The target was a helix-turn-helix protein from Bacteroidales, or possibly one domain of it. The site considered here spanned its N-terminus, two loops with their neighbouring short helices, and part of a long helix, a surface mixing nonpolar and charged side chains.

Target sequence: MVDLSKIEVLAREKGIQLGVLAERAGISYQALNKLIRNNSTKIETLVSIAETLDVSPSIFFDNTSNETSQIINYLKERDDKIEELIRENERLKVQIEQGEKSVAPGEDAACADVS

The binder was an 82-residue miniprotein that initially had no reliably predicted position on the target.

Starting sequence: SFEEAEEEVERRVERILEEAEASGGISREELERKINSAIISVFLLYLLREGETINEEGAERLMSRLRRVVLRVIERFRRRSQ

Modelled complex:
């Protein structure tokens, strides 16, 4: 999934006006607004926008979807090998701290909601 | 081609799992992060090489194919534990 509305959010957070962002990215202001509204762009344009905003282009893609987490959870529940890899690492690090955790379904690894 | 992207995801995920095994394990969060990063990196490289326009529908369809590759690789890795 791709979300180009984040361009507006990131520009505001960084104090960059959209007109300035468009100019630095090599497109018109109207072209920038169109790609945001249509949620569609050439990847080269997106890369230029990301560089201007000083962020990774990957920030616009939501690949931390439930699907990947569910695949890992599903296999962990059925596959001792994957669970073993995860537990052993946690056990070694936890000897300094605590909390051996088999993670329940992982939607909470979902973003800490920070406003 | 997108098949090349699928093969690259396969190679990267296999390497992630093999390195985790050799290192004595990996946290769940780091495993998820590495796999997600591999998918996104390979997908972005594919788009750049093909000069494609991205939109929500096309990105979701192609990303779904890459996630199925991940499932296949993890299943194969599980079987090796025999």
């Amino acid at each position: 999934m791709v979300d180009l509305s984040k361009i507006e959010v990131l520009a505001r957070e960084k104090g960059i006006q959209l007109g300035v962002l468009a100019e630095r990215a090599g497109i018109s202001y109207q072209a920038l607004n169109k790609l945001i509204r249509n949620n569609s762009t050439k990847i080269e344009t997106l890369v230029s926008i990301a560089e201007t905003l000083d962020v990774s282009p990957s920030i616009f893609f939501d690949n931390t979807s439930n699907e990947t987490s569910q695949i890992i959870n599903y296999l962990k529940e059925r596959d001792d090998k994957i669970e073993e890899l995860i537990r052993e690492n946690e056990r070694l690090k936890v000897q300094i701290e605590q909390g051996e955790k088999s993670v329940a379904p992982g939607e909470d690894a979902a973003c800490a909601d920070v406003s | 081609s997108f098949e090349e992207a699928e093969e690259e995801v396969e190679r990267r995920v296999e390497r992630i799992l093999e390195e985790a095994e050799a290192s004595g394990g990996i946290s769940r969060e780091e495993l998820e992060r590495k796999i997600n990063s591999a998918i996104i990196s390979v997908f972005l490289l594919y788009l750049l090489r093909e000069g494609e326009t991205i939109n929500e529908e096309g990105a979701e369809r192609l990303m779904s194919r890459l996630r199925r590759v991940v499932l296949r690789v993890i299943e194969r890795f599980r079987r090796r534990s025999q």

All structures were computed, and the effect of each change was inferred from the modelled interface rather than measured. Each mutant was made from, and compared with, the best design so far, called the reference. Residues belong to the binder unless assigned to the target.

## Mutant 1

The predicted affinity of Leu44Ile/Ile54Val/Arg78Gln rose far above that of the starting design, and this mutant became the reference. A defined complex emerged, with Ile44 in helix 2 resting against target Pro57, Ser58 and Phe61. In the following loop, Val54 met target Val2, Thr41 and Phe61, while its backbone hydrogen-bonded to target Ser40 and Thr41. Gln78 in helix 3 bonded to the backbone of target Leu75. The two branched side chains plausibly suited the nonpolar patch around target Phe61, although no change was tested alone.

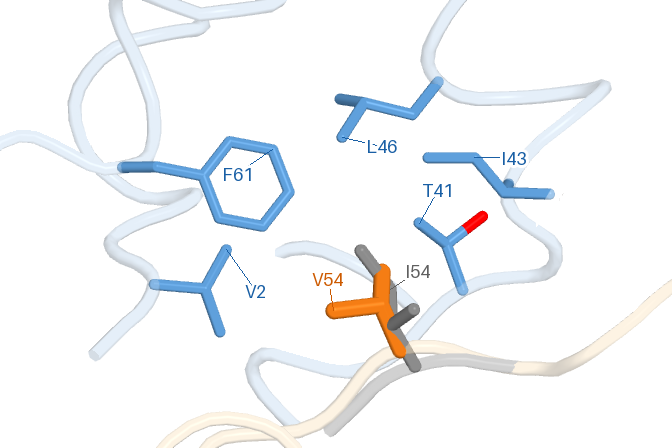
Ile54Val beside target Val2, Thr41 and Phe61, with the old side chain gray, the new one orange and target residues blue. Here and below, any dashes link polar atoms that lie close in one sampled model; only those that persist from model to model count as bonds in the text.

## Mutant 2

Glu60Lys/Arg67Ala, both in helix 3, was predicted to enhance affinity and was carried forward. Lys60 only grazed target Met1, against which glutamate had packed, and Ala67 gave up a salt bridge to target Glu67. Arg28 and Glu32 also lost hydrogen bonds to the target. These losses did not explain the gain.

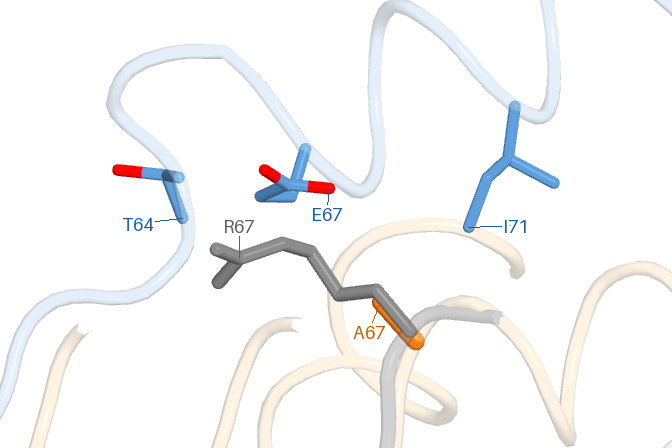
Arg67Ala near target Thr64, Glu67 and Ile71.

## Mutant 3

The binder bearing Glu32His/Leu47Phe was expected to hold the target far less well than the reference. In helix 2, Glu32 had lain against target Ile72 and Leu47 against target Ile43; the mutant could not be placed reliably. Either ring may have fitted poorly where a more flexible side chain had been.

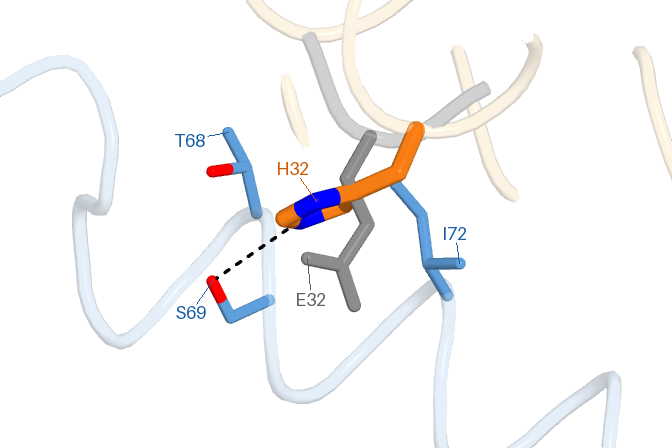
Glu32His near target Thr68, Ser69 and Ile72.

## Mutant 4

Gly25Tyr/Val54Asn/Ala59Ser greatly reduced predicted binding and left no well-defined complex. Gly25 had made no lasting contact, whereas Val54 had touched target Val2 and Phe61, and Ala59 target Met1. Bringing polar groups into this nonpolar cluster was a likely cost.

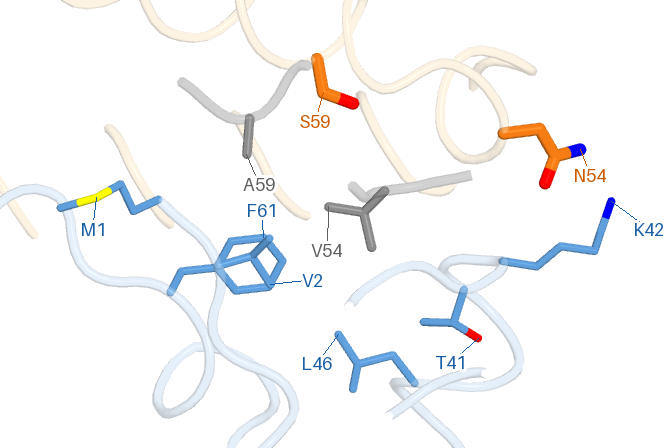
Val54Asn and Ala59Ser laid onto the reference pose, near target Met1, Val2 and Phe61.

## Mutant 5

For Gly24Ser/Asn55Leu/Ser64Met, the computed direction of binding was steeply downward. Loop residue Asn55 had rested on target Ser40, while Gly24 and Ser64 had merely brushed target Asn89 and Glu67, respectively. No dependable arrangement remained. Leucine may have been a poor neighbour for the polar serine, but the contacts singled out no cause.

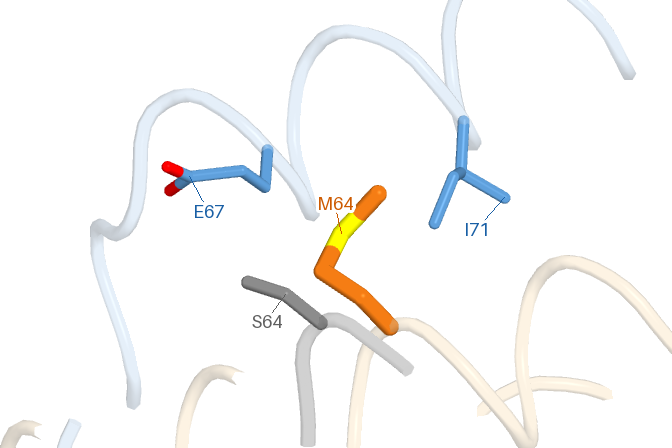
Ser64Met near target Glu67 and Ile71.

## Mutant 6

The modelled affinity of Glu21Leu/Arg28Glu/Val54Ala sank far below the reference, and the binder's position became uncertain. Glu21 had contacted target Leu85, and Arg28, early in helix 2, had formed a salt bridge with target Glu83. Reversing that charge could have introduced repulsion, while alanine at 54 would have filled less of the space beside target Phe61.

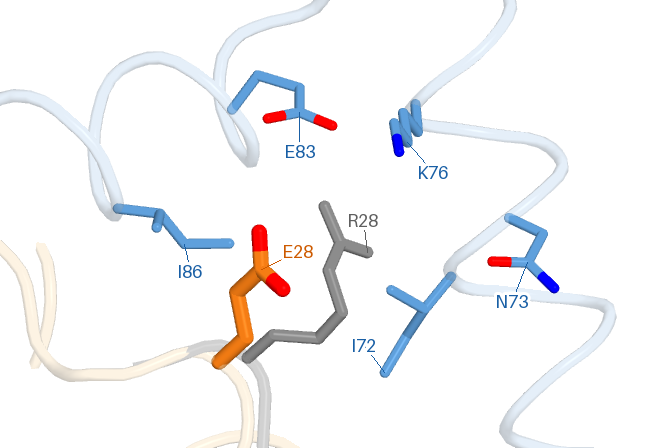
Arg28Glu laid onto the reference pose, near target Lys76 and Glu83.

## Mutant 7

Leu17Met/Asn36Gln/Asn55Leu was predicted to lower affinity sharply, with no convincing complex. Leu17 had been only marginally in contact with target Ile82, as had Asn36 with target Asn63 and Thr68. The recurrence of Asn55Leu cast suspicion on leucine beside target Ser40 without isolating its effect.

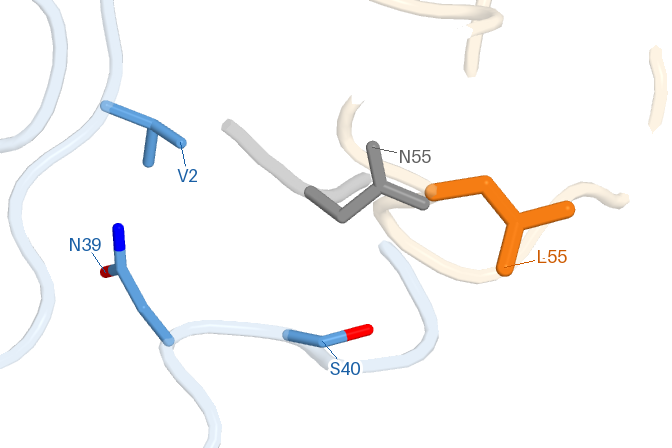
Asn55Leu laid onto the reference pose, near target Val2, Asn39 and Ser40.

## Mutant 8

The binder carrying Val54Ile/Lys60Glu, which restored two starting residues, was expected to bind less well than the reference. Ile54 kept the backbone hydrogen bonds and the contacts with target Thr41 and Phe61, but lost that with target Val2. Residue 60 scarcely reached target Met1 with either charge, and the Gly25 backbone gained a bond to target Asn89. A poorer fit of the larger isoleucine was plausible, though the charge reversal may also have mattered.

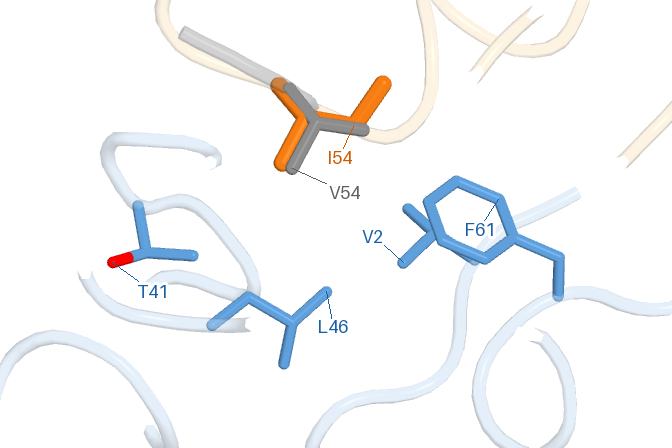
Val54Ile among target Val2, Thr41, Leu46 and Phe61.

## Mutant 9

Ile26Ser/Ile40Val/Ala59Leu severely weakened modelled binding, leaving the complex ill defined. Ile26 had only skimmed target Ile86, but Ile40 in helix 2 had packed against target Ser58 and Phe61, and Ala59 against target Met1. Valine may have left a gap at 40, or leucine crowded the target's N-terminus.

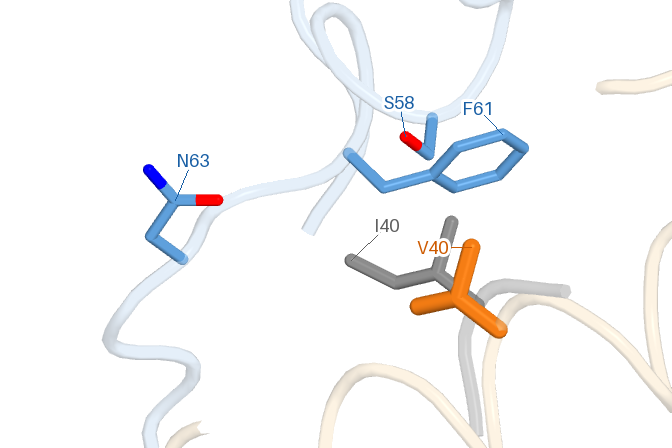
Ile40Val near target Ser58, Phe61 and Asn63.

## Mutant 10

With Glu52Ile/Val54Met/Gln78Asn, predicted binding moved sharply downward and no clear placement survived. Glu52 and Val54 had paired their backbones with those of target Ile43 and Thr41, and Gln78 had lain against target Asp80 and Lys81. A long methionine in place of compact valine might have disturbed the pairing, although the other changes could have contributed.

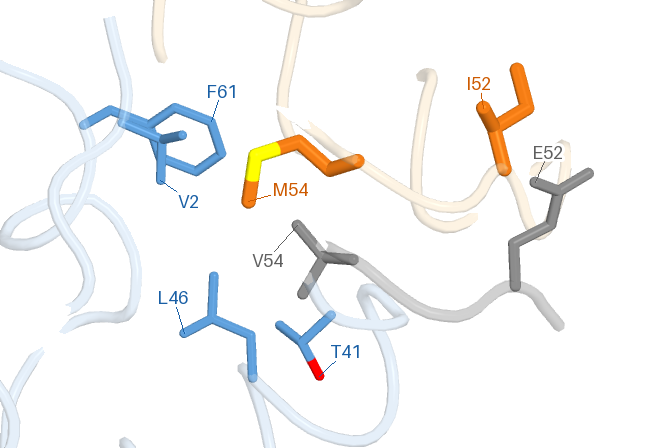
Val54Met and Glu52Ile, with target Val2, Thr41, Leu46 and Phe61.

## Mutant 11

The computed affinity of Glu52Leu/Glu75Tyr rose above the reference, and both changes were retained. Leu52 preserved the backbone bond to target Ile43, and neither side chain at 75, in helix 3, made a persistent contact. Elsewhere, Asn36 gained a hydrogen bond to target Asn63, and Val54 ceased packing against target Thr41. The benefit may have been indirect, since the changed residues' own contacts did not account for it.

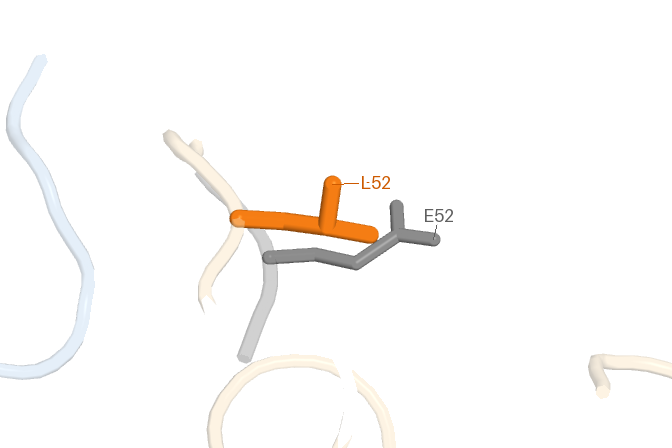
Glu52Leu, with no target residue close enough to be drawn.

## Mutant 12

Ile40Gln/Glu56Gln was predicted to be strongly affinity-lowering. Gln56, like glutamate, touched target Met1 and bonded to the backbone of target Val2. Gln40 gained hydrogen bonds to target Asn63 and the backbone of target Phe61, but no longer packed against that phenylalanine; Met63 also lost contact with target Met1. The new bonds probably failed to repay the lost nonpolar contact and the cost of stripping water from an amide.

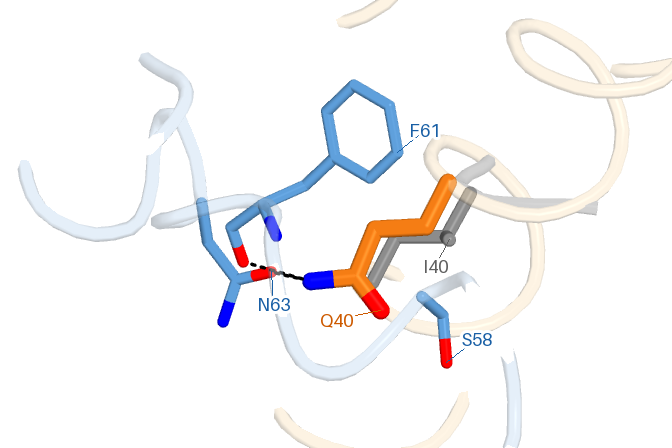
Ile40Gln near target Ser58, Phe61 and Asn63.

## Mutant 13

The binder bearing Glu32Asp/Ala59Leu/Arg68Leu was modelled as adhering far more weakly than the reference. Asp32 still met target Ile72, but Leu68 forfeited the salt bridge to target Glu67. Leu59 reached target Phe61 in addition to Met1 and Val2, the binder shifted, and Asn36 lost its bond to target Asn63. Added bulk at 59 and the missing charge pair were both credible causes.

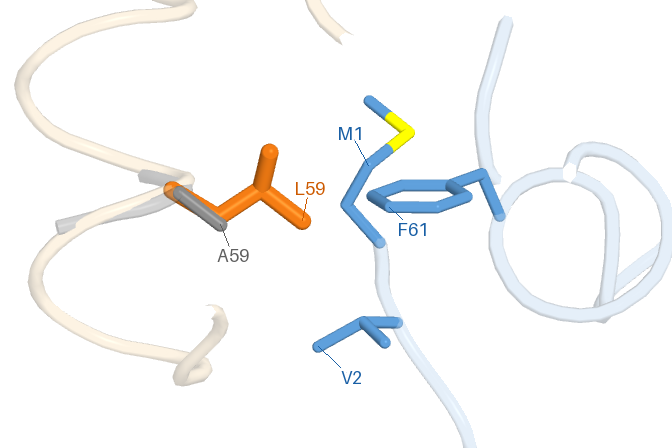
Ala59Leu near target Met1, Val2 and Phe61, with the old binder laid onto the new pose.

## Mutant 14

Val54Asn/Asn55Tyr greatly diminished expected binding, and the binder had no settled position. These loop residues had fitted against target Val2, Ser40 and Phe61. As in mutant 4, asparagine seemed ill suited to valine's nonpolar surroundings, and the adjacent tyrosine may have added crowding.

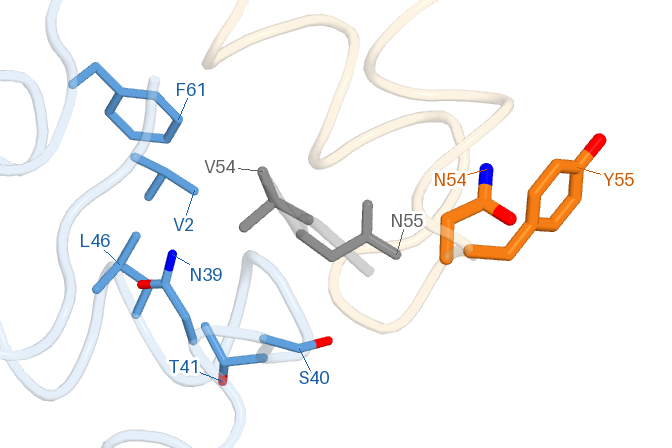
Val54Asn/Asn55Tyr laid onto the reference pose, near target Val2, Ser40, Thr41 and Phe61.

## Mutant 15

For Ile40Met/Leu52Phe, the predicted trend in binding was strongly downward. Met40 still contacted target Ser58 and Phe61, and Phe52 kept the backbone bond to target Ile43. Val54 gained contact with that isoleucine, while Arg68 lost its salt bridge to target Glu67. That loss, or methionine's greater flexibility, may have contributed, but the contacts hardly explained so large a decline.

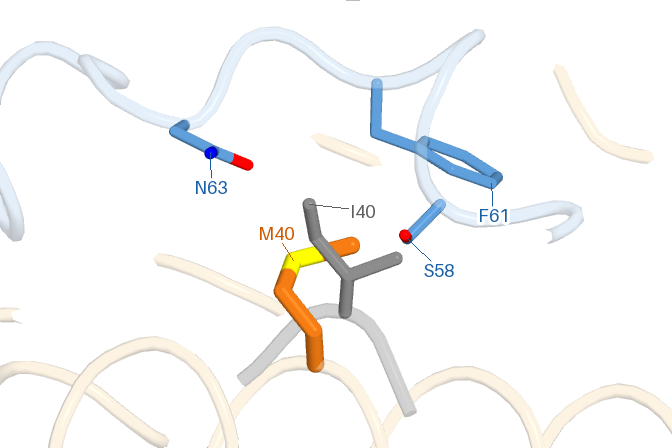
Ile40Met near target Ser58, Phe61 and Asn63.

## Mutant 16

The predicted affinity of Arg28Pro/Glu32Leu/Gly51Asp climbed above the reference, which this mutant replaced. Pro28 gave up arginine's salt bridge to target Asp79 but nestled against target Leu75, Lys76 and Asp79; proline is often tolerated in a helix's first turn. Leu32 reached target Thr68, Ile71 and Ile72, where glutamate had met only the last. Nearby, Leu31 gained contact with target Leu75, and Glu29 paired with target Lys76.

In the loop, Asp51 formed a salt bridge with target Lys42, which glycine had scarcely touched. It also approached the like charge of target Glu44, with which Leu48 lost contact. Broader nonpolar packing and the new charge pairs plausibly outweighed these costs.

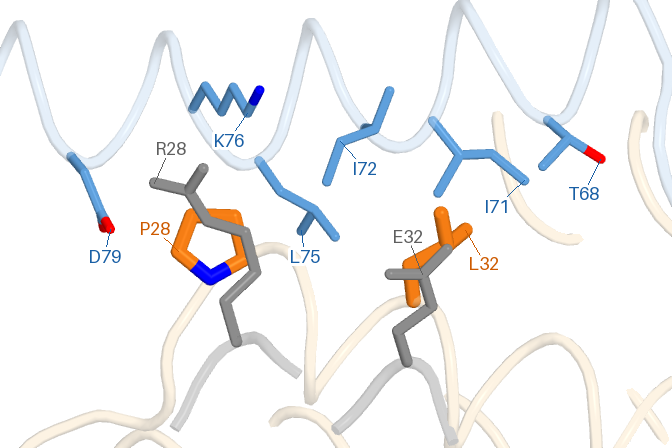
Arg28Pro and Glu32Leu facing target Thr68, Ile71, Ile72, Leu75, Lys76 and Asp79.

## Mutant 17

Ile40Tyr/Leu47Met/Thr53Asp was computed to lower affinity greatly and gave no trustworthy complex. Ile40 had adjoined target Ser58 and Phe61, Leu47 target Ile43, and Thr53 target Thr41. Tyrosine may have been too bulky at 40, where smaller, polar and more flexible replacements had also accompanied large losses.

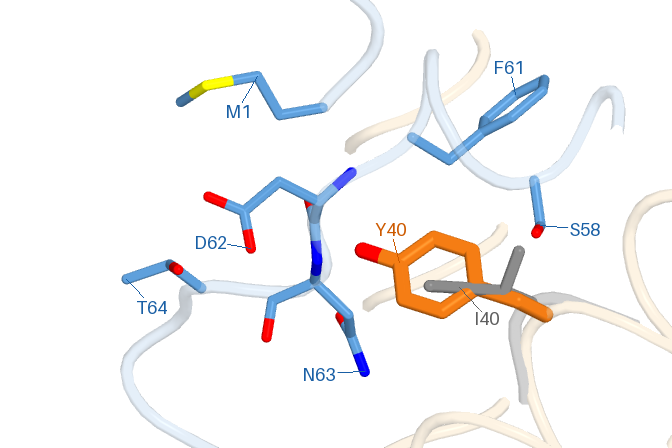
Ile40Tyr laid onto the reference pose, near target Ser58, Phe61 and Asn63.

## Mutant 18

The binder with Leu31Trp/Asp51Glu/Leu52Tyr was expected to grip the target far less well than the reference, and its placement was unresolved. Tryptophan might have overfilled the space where Leu31 met target Leu75. Glutamate preserved the charge at 51 but lengthened its reach near target Lys42 and Glu44, while tyrosine enlarged a residue that had bonded to target Ile43 through its backbone. These effects could not be separated.

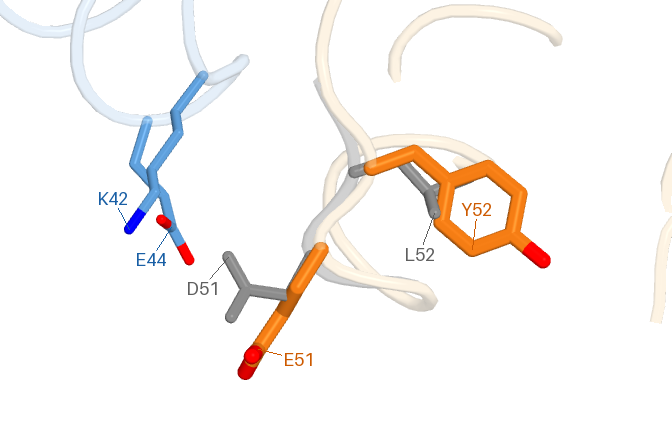
Leu52Tyr and Asp51Glu, with target Lys42 and Glu44.

## The resulting interface

Mutant 16 was the best design overall, with predicted binding far above the start and a confidently modelled interface. It combined its own changes with those of mutants 1, 2 and 11.

Final sequence: SFEEAEEEVERRVERILEEAEASGGISPEELLRKINSAIISVFILYLLREDLTVNEEGAKRLMSRLARVVLRVIYRFQRRSQ

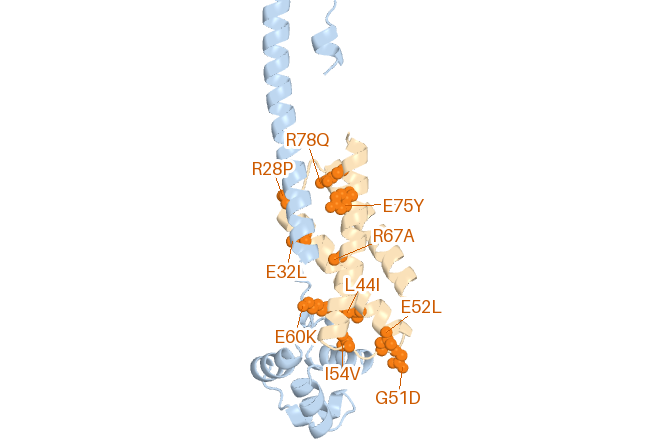
The final complex, with the target pale blue, the binder pale orange and side chains differing from the start as orange spheres.

The predictions favored a closely fitted nonpolar core around target Phe61, supplied by Ile40, Phe43, Ile44 and Val54. It was flanked by Leu47 and Leu48 on target Ile43, and by a small Ala59 against target Met1 and Val2. The loop backbone at 52 and 54 hydrogen-bonded to target Ser40, Thr41 and Ile43.

Along the target's long helix, the favored design offered nonpolar side chains at 28, 31, 32, 70, 71 and 74, with Tyr75 finally resting on target Tyr74. Its polar partners included Asn36 for target Asn63, Glu29 for target Lys76, Asp51 for target Lys42 and Arg68 for target Glu67.

The predictions argued against replacing Ile40 or Val54, even with other nonpolar residues, against leucine or tyrosine at 55, and against serine or leucine at 59. Because every mutant carried several changes, these preferences remained inferences from recurring patterns, which pointed to side-chain shape mattering alongside nonpolar character.